# Binding a strand edge and its neighboring helix

An exposed β-strand offers backbone hydrogen bonds to a partner that can line up with it, while a helix alongside presents a mix of greasy and polar side chains. A binder has to suit both at this site on an HTH asnC-type domain-containing protein from Bacteroidota. Every structure and binding effect described here comes from computation, not experiment.

Target sequence: MDKLDQTDRKILQLLQQDCRITIKELSEKLYLSNTPVYERVKKLERNGIIKNYVAVLDPEKIDKSMVVFISVSITKHTRDVVEQLRNDALALPEVMEFYITSGSFDAMMKIMVKDMHAFQFFLQEKLSTLEYITRFNSTFVISSSDKIGYDL

Starting 90-residue minibinder: DENYEMLLVAFEYDAEKGIANNFIYVNNQFVASAVFDLKTKELKADSKAKVEKKDGKYIITATYDGKTVTGTADESKMKKGTALLDVKVQ

Here is the predicted structure of the unmutated complex.
């Protein structure tokens, strides 16, 4: 796998700011012709450095404004139980992210729902039915801040 | 929007200790907790709240900023001791 050179890094930086930028616009900013820029972008896609292009939505405008992190512990730390937890968790539409973690708990998941009532329903009817979970703890996000894009 | 009471019920479950905790917060201030004992199948509140059981339902009452905080839980729907489905501040 080739290292990212400075031209690749500039392409990625511009794409992270606005992925609708055209090859022509990229080429103008890079002082290169269209063909080598196009080929670089396609290589970055083929190599998986660019994984996807997706729209980023505002959770509050789609009724997903309550964010809860749930840490869980399981009965056994075997491959089978860990995979069962991962598969069962990711099958739940409320679960947006799933992590295997070190420390006091075995996994952490990010839950996004409309409100406290929806979260309580999720706890009672979905999460609490998973018999292999021996502990869980909920942590509510009161406020959050993020950055978009990697420093390259 | 500062006048909204933001209600959160945090849950902690530990099968080895035989307990499930429900922590009630209003506007990020702790109000009360209710502990479900997994052996006795009873829900009990801390000293900041009262718990009544009537017709298979628990009613939890506490005070926040001079207002009444009421939580209700249907015993038949409690799983791992999740106790507080409907909580309101009046």
């Amino acid at each position: 796998m080739d290292k990212l050179d400075q031209t690749d890094r500039k392409i990625l930086q511009l794409l992270q700011q606005d992925c609708r930028i055209t090859i022509k616009e990229l080429s103008e900013k890079l002082y290169l012709s269209n063909t080598p820029v196009y080929e670089r972008v396609k290589k970055l896609e083929r190599n998986g450095i660019i994984k996807n292009y997706v729209a980023v939505l505002d959770p509050e405008k789609i009724d997903k404004s309550m964010v809860v992190f749930i840490s869980v512990s399981i009965t056994k730390h075997t491959r089978d139980v860990v995979e069962q937890l991962r598969n069962d968790a990711l099958a739940l539409p409320e679960v947006m992210e799933f992590y295997i973690t070190s420390g006091s708990f075995d996994a952490m998941m990010k839950i996004m729902v409309k409100d406290m009532h929806a979260f309580q329903f999720f706890l009672q009817e979905k999460l609490s039915t998973l018999e292999y979970i021996t502990r869980f703890n909920s942590t509510f996000v009161i406020s959050s801040s993020d950055k978009i894009g990697y420093d390259l | 929007d500062e006048n909204y009471e933001m209600l959160l019920v945090a849950f902690e479950y530990d099968a080895e200790k035989g307990i499930a905790n429900n922590f009630i917060y209003v506007n990020n201030q702790f109000v009360a907790s209710a502990v479900f004992d997994l052996k006795t199948k009873e829900l009990k509140a801390d000293s900041k709240a009262k718990v009544e059981k009537k017709d298979g339902k628990y009613i939890i009452t506490a005070t926040y900023d001079g207002k009444t905080v009421t939580g209700t839980a249907d015993e038949s729907k409690m799983k791992k001791g999740t106790a507080l489905l409907d909580v309101k501040v009046q």

In the starting model, the binder's first strand pairs with the target's backbone between T134 and S138, and a binder loop meets the target helix at Q124 and S128. Each step makes substitutions in the working design, the best binder so far, and is judged against it.

## Step 1

Q: Is the V9→I variant likely to gain or lose affinity?

A: Likely neither; predicted affinity holds. On the binder's first strand, valine and isoleucine both rest against target M116, so the extra carbon finds no new partner. The working design keeps V9.

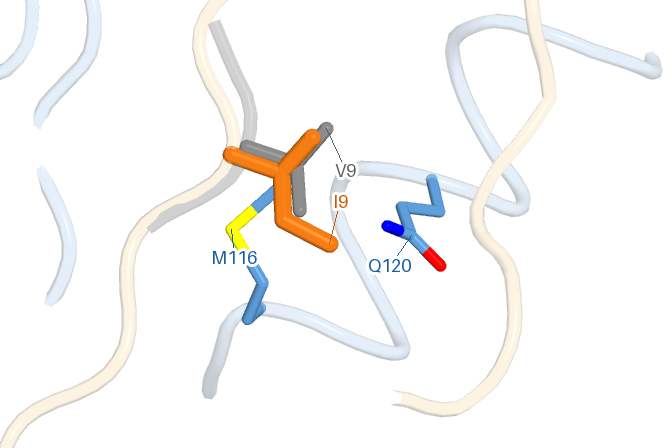
V9→I near target M116 and Q120, with the old side chain gray, the new one orange and target residues blue. Dashes in these pictures mark polar contacts in a single prediction; some don't hold up in repeat predictions, and the text doesn't count them.

## Step 2

Q: Does L84→K disrupt the modelled association?

A: No, predicted association is greatly promoted. On binder strand 8, leucine only grazes target Q120, whereas lysine lies against target H117. Binder E5 gains a hydrogen bond to that histidine, and binder L7 meets target M116.

Meanwhile, binder L8 and A10 leave target F140, and binder F11 leaves target F136. The binder seems to settle toward the start of the helix, which may matter more than lysine's own contact. K84 is carried forward.

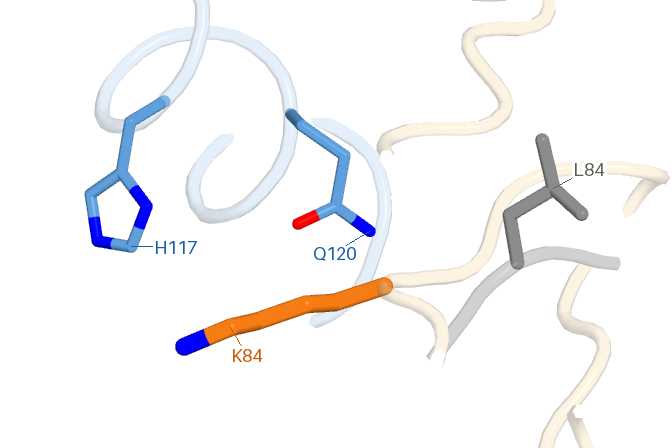
L84→K near target H117 and Q120, with the old binder overlaid on the new pose.

## Step 3

Q: If the budget covers only variants expected to bind better, does V9→L/Y13→W qualify?

A: It doesn't; predicted binding goes down. On the first strand, leucine keeps valine's contacts with target M116, F119 and Q120 and adds L123. Tryptophan preserves the backbone pairing with target F136 but loses tyrosine's contact with R135, and binder T82 comes off target Q124. Either larger side chain could be a poorer fit. Both are dropped.

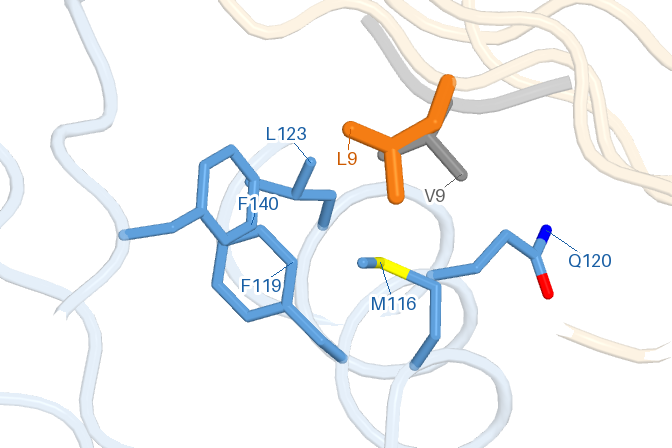
V9→L among target M116, F119, Q120 and L123.

## Step 4

Q: Should L7→F/Y13→P go into an affinity-maturation round?

A: No; it is predicted to undermine binding severely. Beforehand, binder L7 touches target M116, H117 and Q120, and binder Y13 pairs with the backbone of target F136. The variant cannot be placed reliably, so its contacts are unknown. Proline lacks an amide hydrogen and plausibly disrupts the first strand's pairing, though phenylalanine's bulk may contribute. Neither is kept.

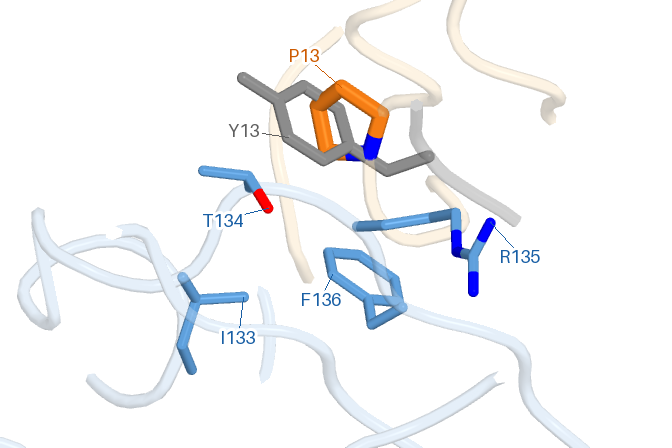
Y13→P overlaid on the earlier pose, beside target I133 through F136.

## Step 5

Q: Does computed binding rise after F11→I?

A: No, the prediction stays about flat. Both first-strand residues pair with the backbone of target S138 and touch F140. Another hydrogen bond to S138 disappears, as does binder F23's contact with target F140, at little apparent cost. F11 stays.

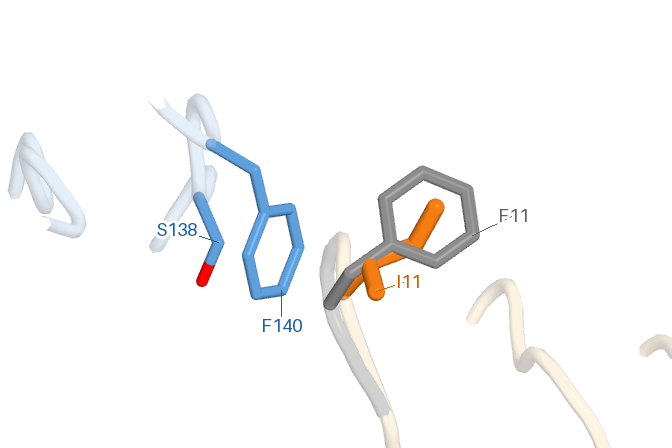
F11→I beside target S138 and F140.

## Step 6

Q: Is Y25→L likely to raise or lower affinity?

A: Predicted affinity is lower. This position on binder strand 2 touches target M116 either way, and binder N28 even gains a hydrogen bond to the backbone of target H117. The contacts don't explain the loss, although aromatic rings often suit methionine's polarizable sulfur. Y25 stays.

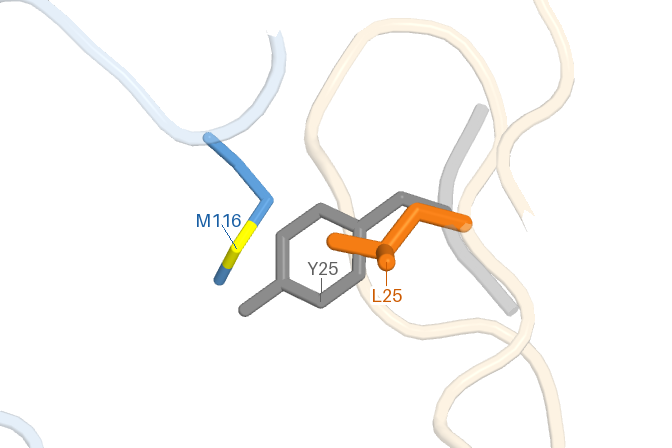
Y25→L beside target M116.

## Step 7

Q: Is V9→I/A83→S expected to disrupt association?

A: No, modelled association is essentially unaffected. Isoleucine matches valine's contacts with target M116, F119 and Q120. On strand 8, serine only brushes target Q120 and Q124, as alanine does. Binder T82 trades target Q120 for L123, and binder K84's backbone bonds to target Q124, without evident benefit. Neither substitution is kept.

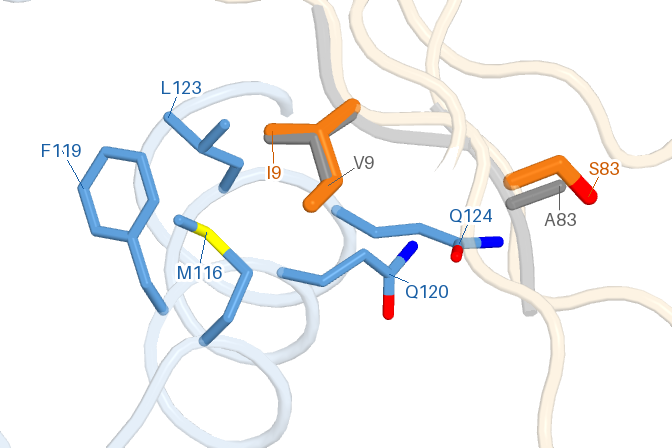
V9→I/A83→S along target M116, F119, Q120, L123 and Q124.

## Step 8

Q: Does K79→S earn a place on a shortlist of predicted improvements?

A: It doesn't; computed binding is about flat. Serine in this binder loop touches target Q124 as lysine does, and binder A83's backbone gains a hydrogen bond to target Q120. Lysine's length and charge appear dispensable in this pose. The working design is unchanged.

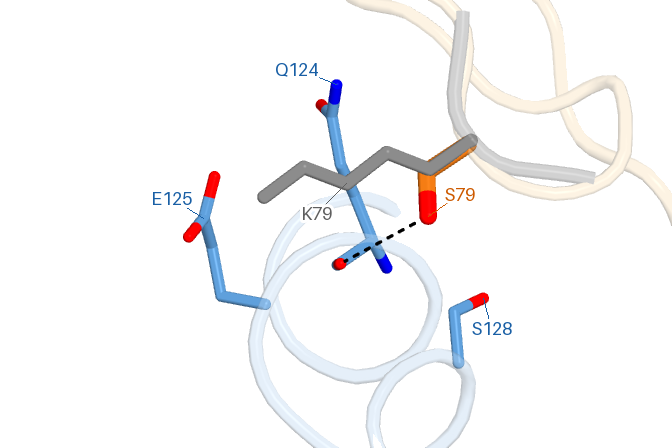
K79→S near target Q124, E125 and S128.

## Step 9

Q: Does N28→M belong in affinity maturation?

A: No; it seems to weaken binding in the model. The binder's loop asparagine skims target D115 and M116, while methionine lies against both and H117. Binder A83's backbone also bonds to target Q120. The added contact doesn't account for the decline; perhaps covering a charged aspartate with a nonpolar group is costly. N28 stays.

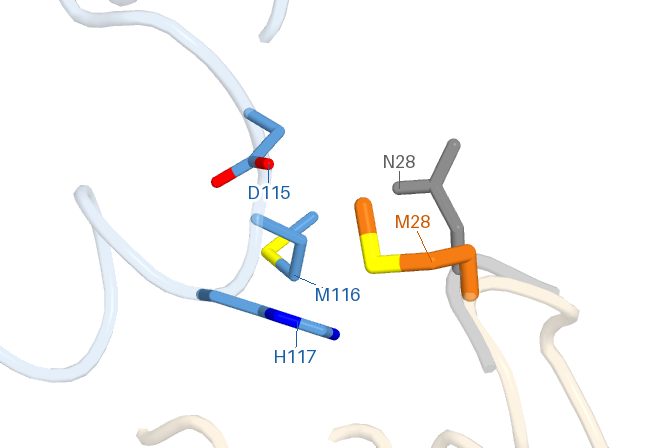
N28→M beside target D115, M116 and H117.

## Step 10

Q: Does predicted binding rise after E5→H/Y13→I?

A: No, it is predicted to fall sharply. In the working design, loop residue E5 hydrogen-bonds to target H117, and Y13 lies along target T134, R135 and F136. No dependable arrangement emerges for the variant. Isoleucine can still pair as a strand, so losing the ring, the glutamate or both may be responsible. Both substitutions are discarded.

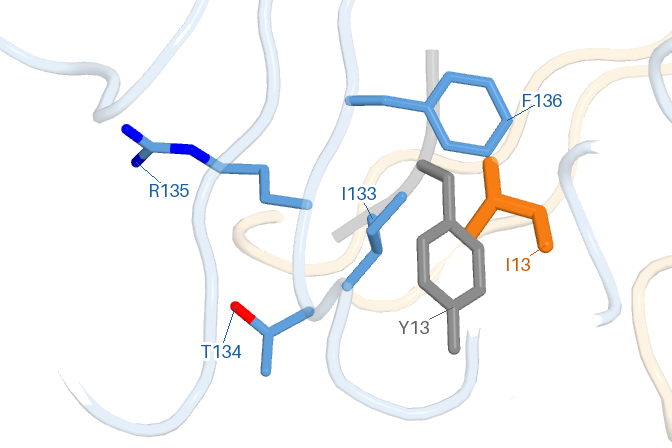
Y13→I overlaid on the earlier pose, beside target I133 through F136.

## Step 11

Q: Would K77→Q/A83→D be expected to gain or lose affinity?

A: Probably neither; computed affinity holds. Binder loop position 77 bonds to target Q124 through its backbone, which glutamine supplies equally well. At position 83, alanine's glancing contacts become hydrogen bonds to target Q120 and Q124. Binder T82 now hydrogen-bonds to target Q120 and touches L123. These polar bonds may merely replace bonds to water. Neither substitution is kept.

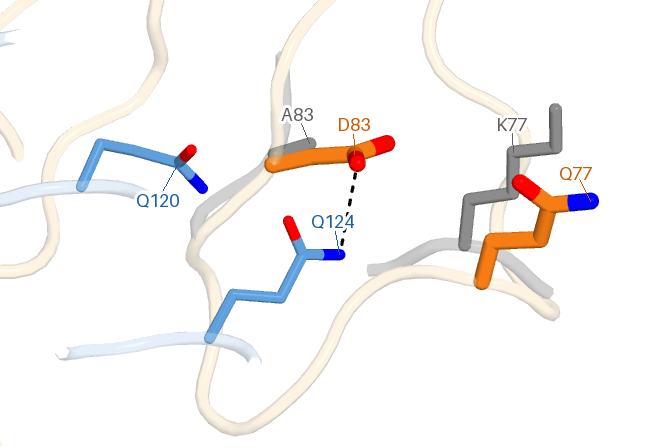
K77→Q/A83→D near target Q120 and Q124.

## Step 12

Q: Does V9→L/F23→L disrupt association in the model?

A: Yes, predicted association weakens. Binder L9 again reaches target L123, and leucine on strand 2 retains phenylalanine's contact with target F140. Both variants containing V9→L fare worse, which hints at crowding, but it is never tested alone, and losing an aromatic pairing could also matter. Both are dropped.

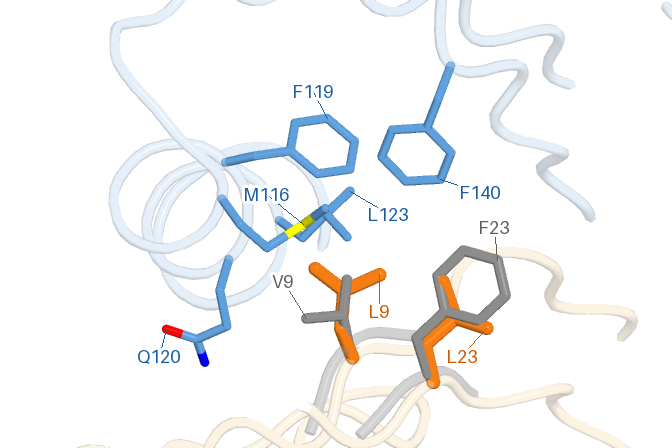
V9→L/F23→L among target M116, F119, L123 and F140.

## Step 13

Q: With funds only for predicted gains, does E12→Y/T82→S qualify?

A: It qualifies; predicted binding goes up. The first-strand glutamate hardly reaches target F136 and N137, whereas tyrosine lies against R135 and N137, and binder Y13 gives up R135. In the loop, serine loosens threonine's contacts with target Q120 and Q124, while binder K80 gains hydrogen bonds to the backbone of target L130 and I133. The broad ring, a resettled loop or both may help. Both substitutions join the working design.

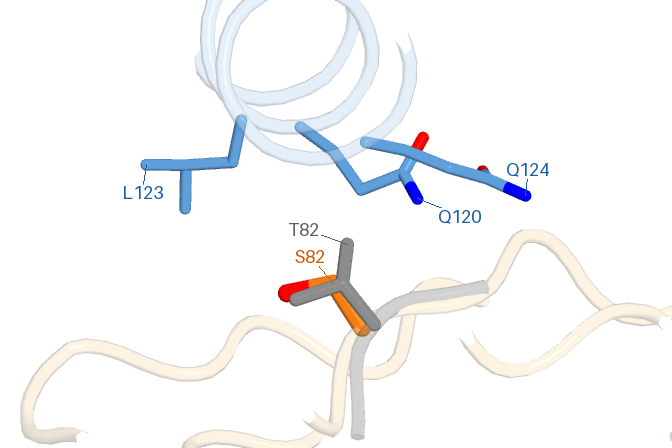
T82→S near target Q120, L123 and Q124.

## Step 14

Q: Should A15→R/K80→F advance to affinity maturation?

A: Yes; it is predicted to boost binding. Just past the first strand, arginine keeps alanine's backbone pairing with target T134 and adds hydrogen bonds to the backbone of target E131 and I133. Phenylalanine exchanges lysine's hydrogen bonds for a largely nonpolar seat on target L127, S128, I133 and F136. Binder K79 gains target S128, while binder F11 loses target F140.

Arginine's donors suit backbone carbonyls and the ring suits a greasy patch, but their contributions cannot be separated. Both are carried forward.

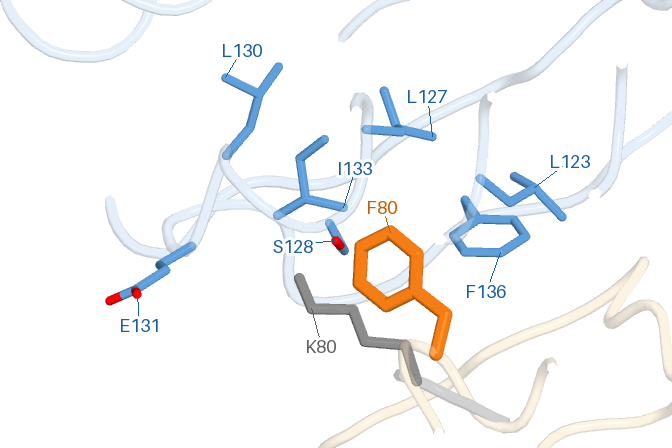
K80→F among target L127, S128, I133 and F136.

## Step 15

Q: In this working design, does computed binding rise after F11→I?

A: No, the prediction is again about level. Backbone pairing with target S138 survives, though the additional hydrogen bond goes. Isoleucine picks up target F140 as binder F23 loses it, possibly an even trade. F11 stays.

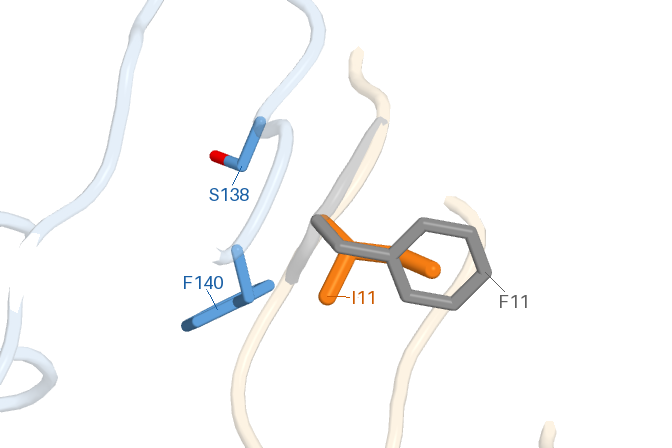
F11→I next to target S138 and F140.

## What this target wants

The best design carries E12→Y/A15→R/K80→F/T82→S/L84→K. Its interface is confidently modelled, and it is predicted to bind far better than the start.

Final sequence: DENYEMLLVAFYYDREKGIANNFIYVNNQFVASAVFDLKTKELKADSKAKVEKKDGKYIITATYDGKTVTGTADESKMKFGSAKLDVKVQ

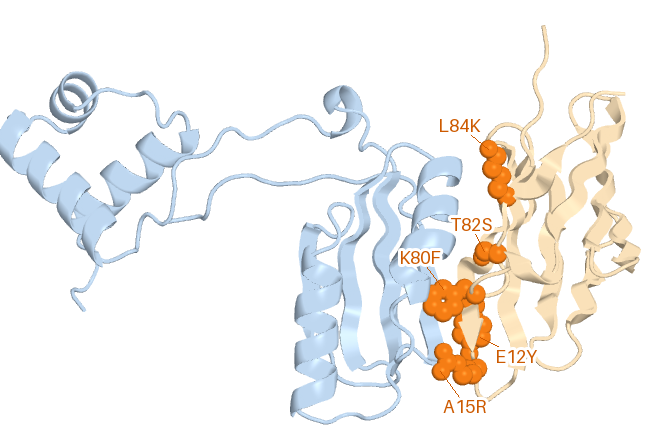
The final complex, with the target pale blue, the binder pale orange and substituted side chains as orange spheres.

The predictions favor backbone pairing from binder positions 11, 13 and 15 to target S138, F136 and T134. Position 11 accepts phenylalanine or isoleucine. Around target M116 and H117, they favor a binder with glutamate at 5, leucine at 7, valine or isoleucine at 9, tyrosine at 25 and lysine at 84, the only substitution shown to help alone. Tyrosine at 12 with a small serine at 82 is favored as a pair, as is a hydrogen-bonding arginine at 15 with an aromatic ring at 80.

They disfavor leucine at 25 and methionine at 28. Leucine at 9 and replacements of binder E5, L7, Y13 or F23 warrant caution, though each is tested only in combination. Extra hydrogen bonds to target Q120 and Q124 bring no clear predicted gain.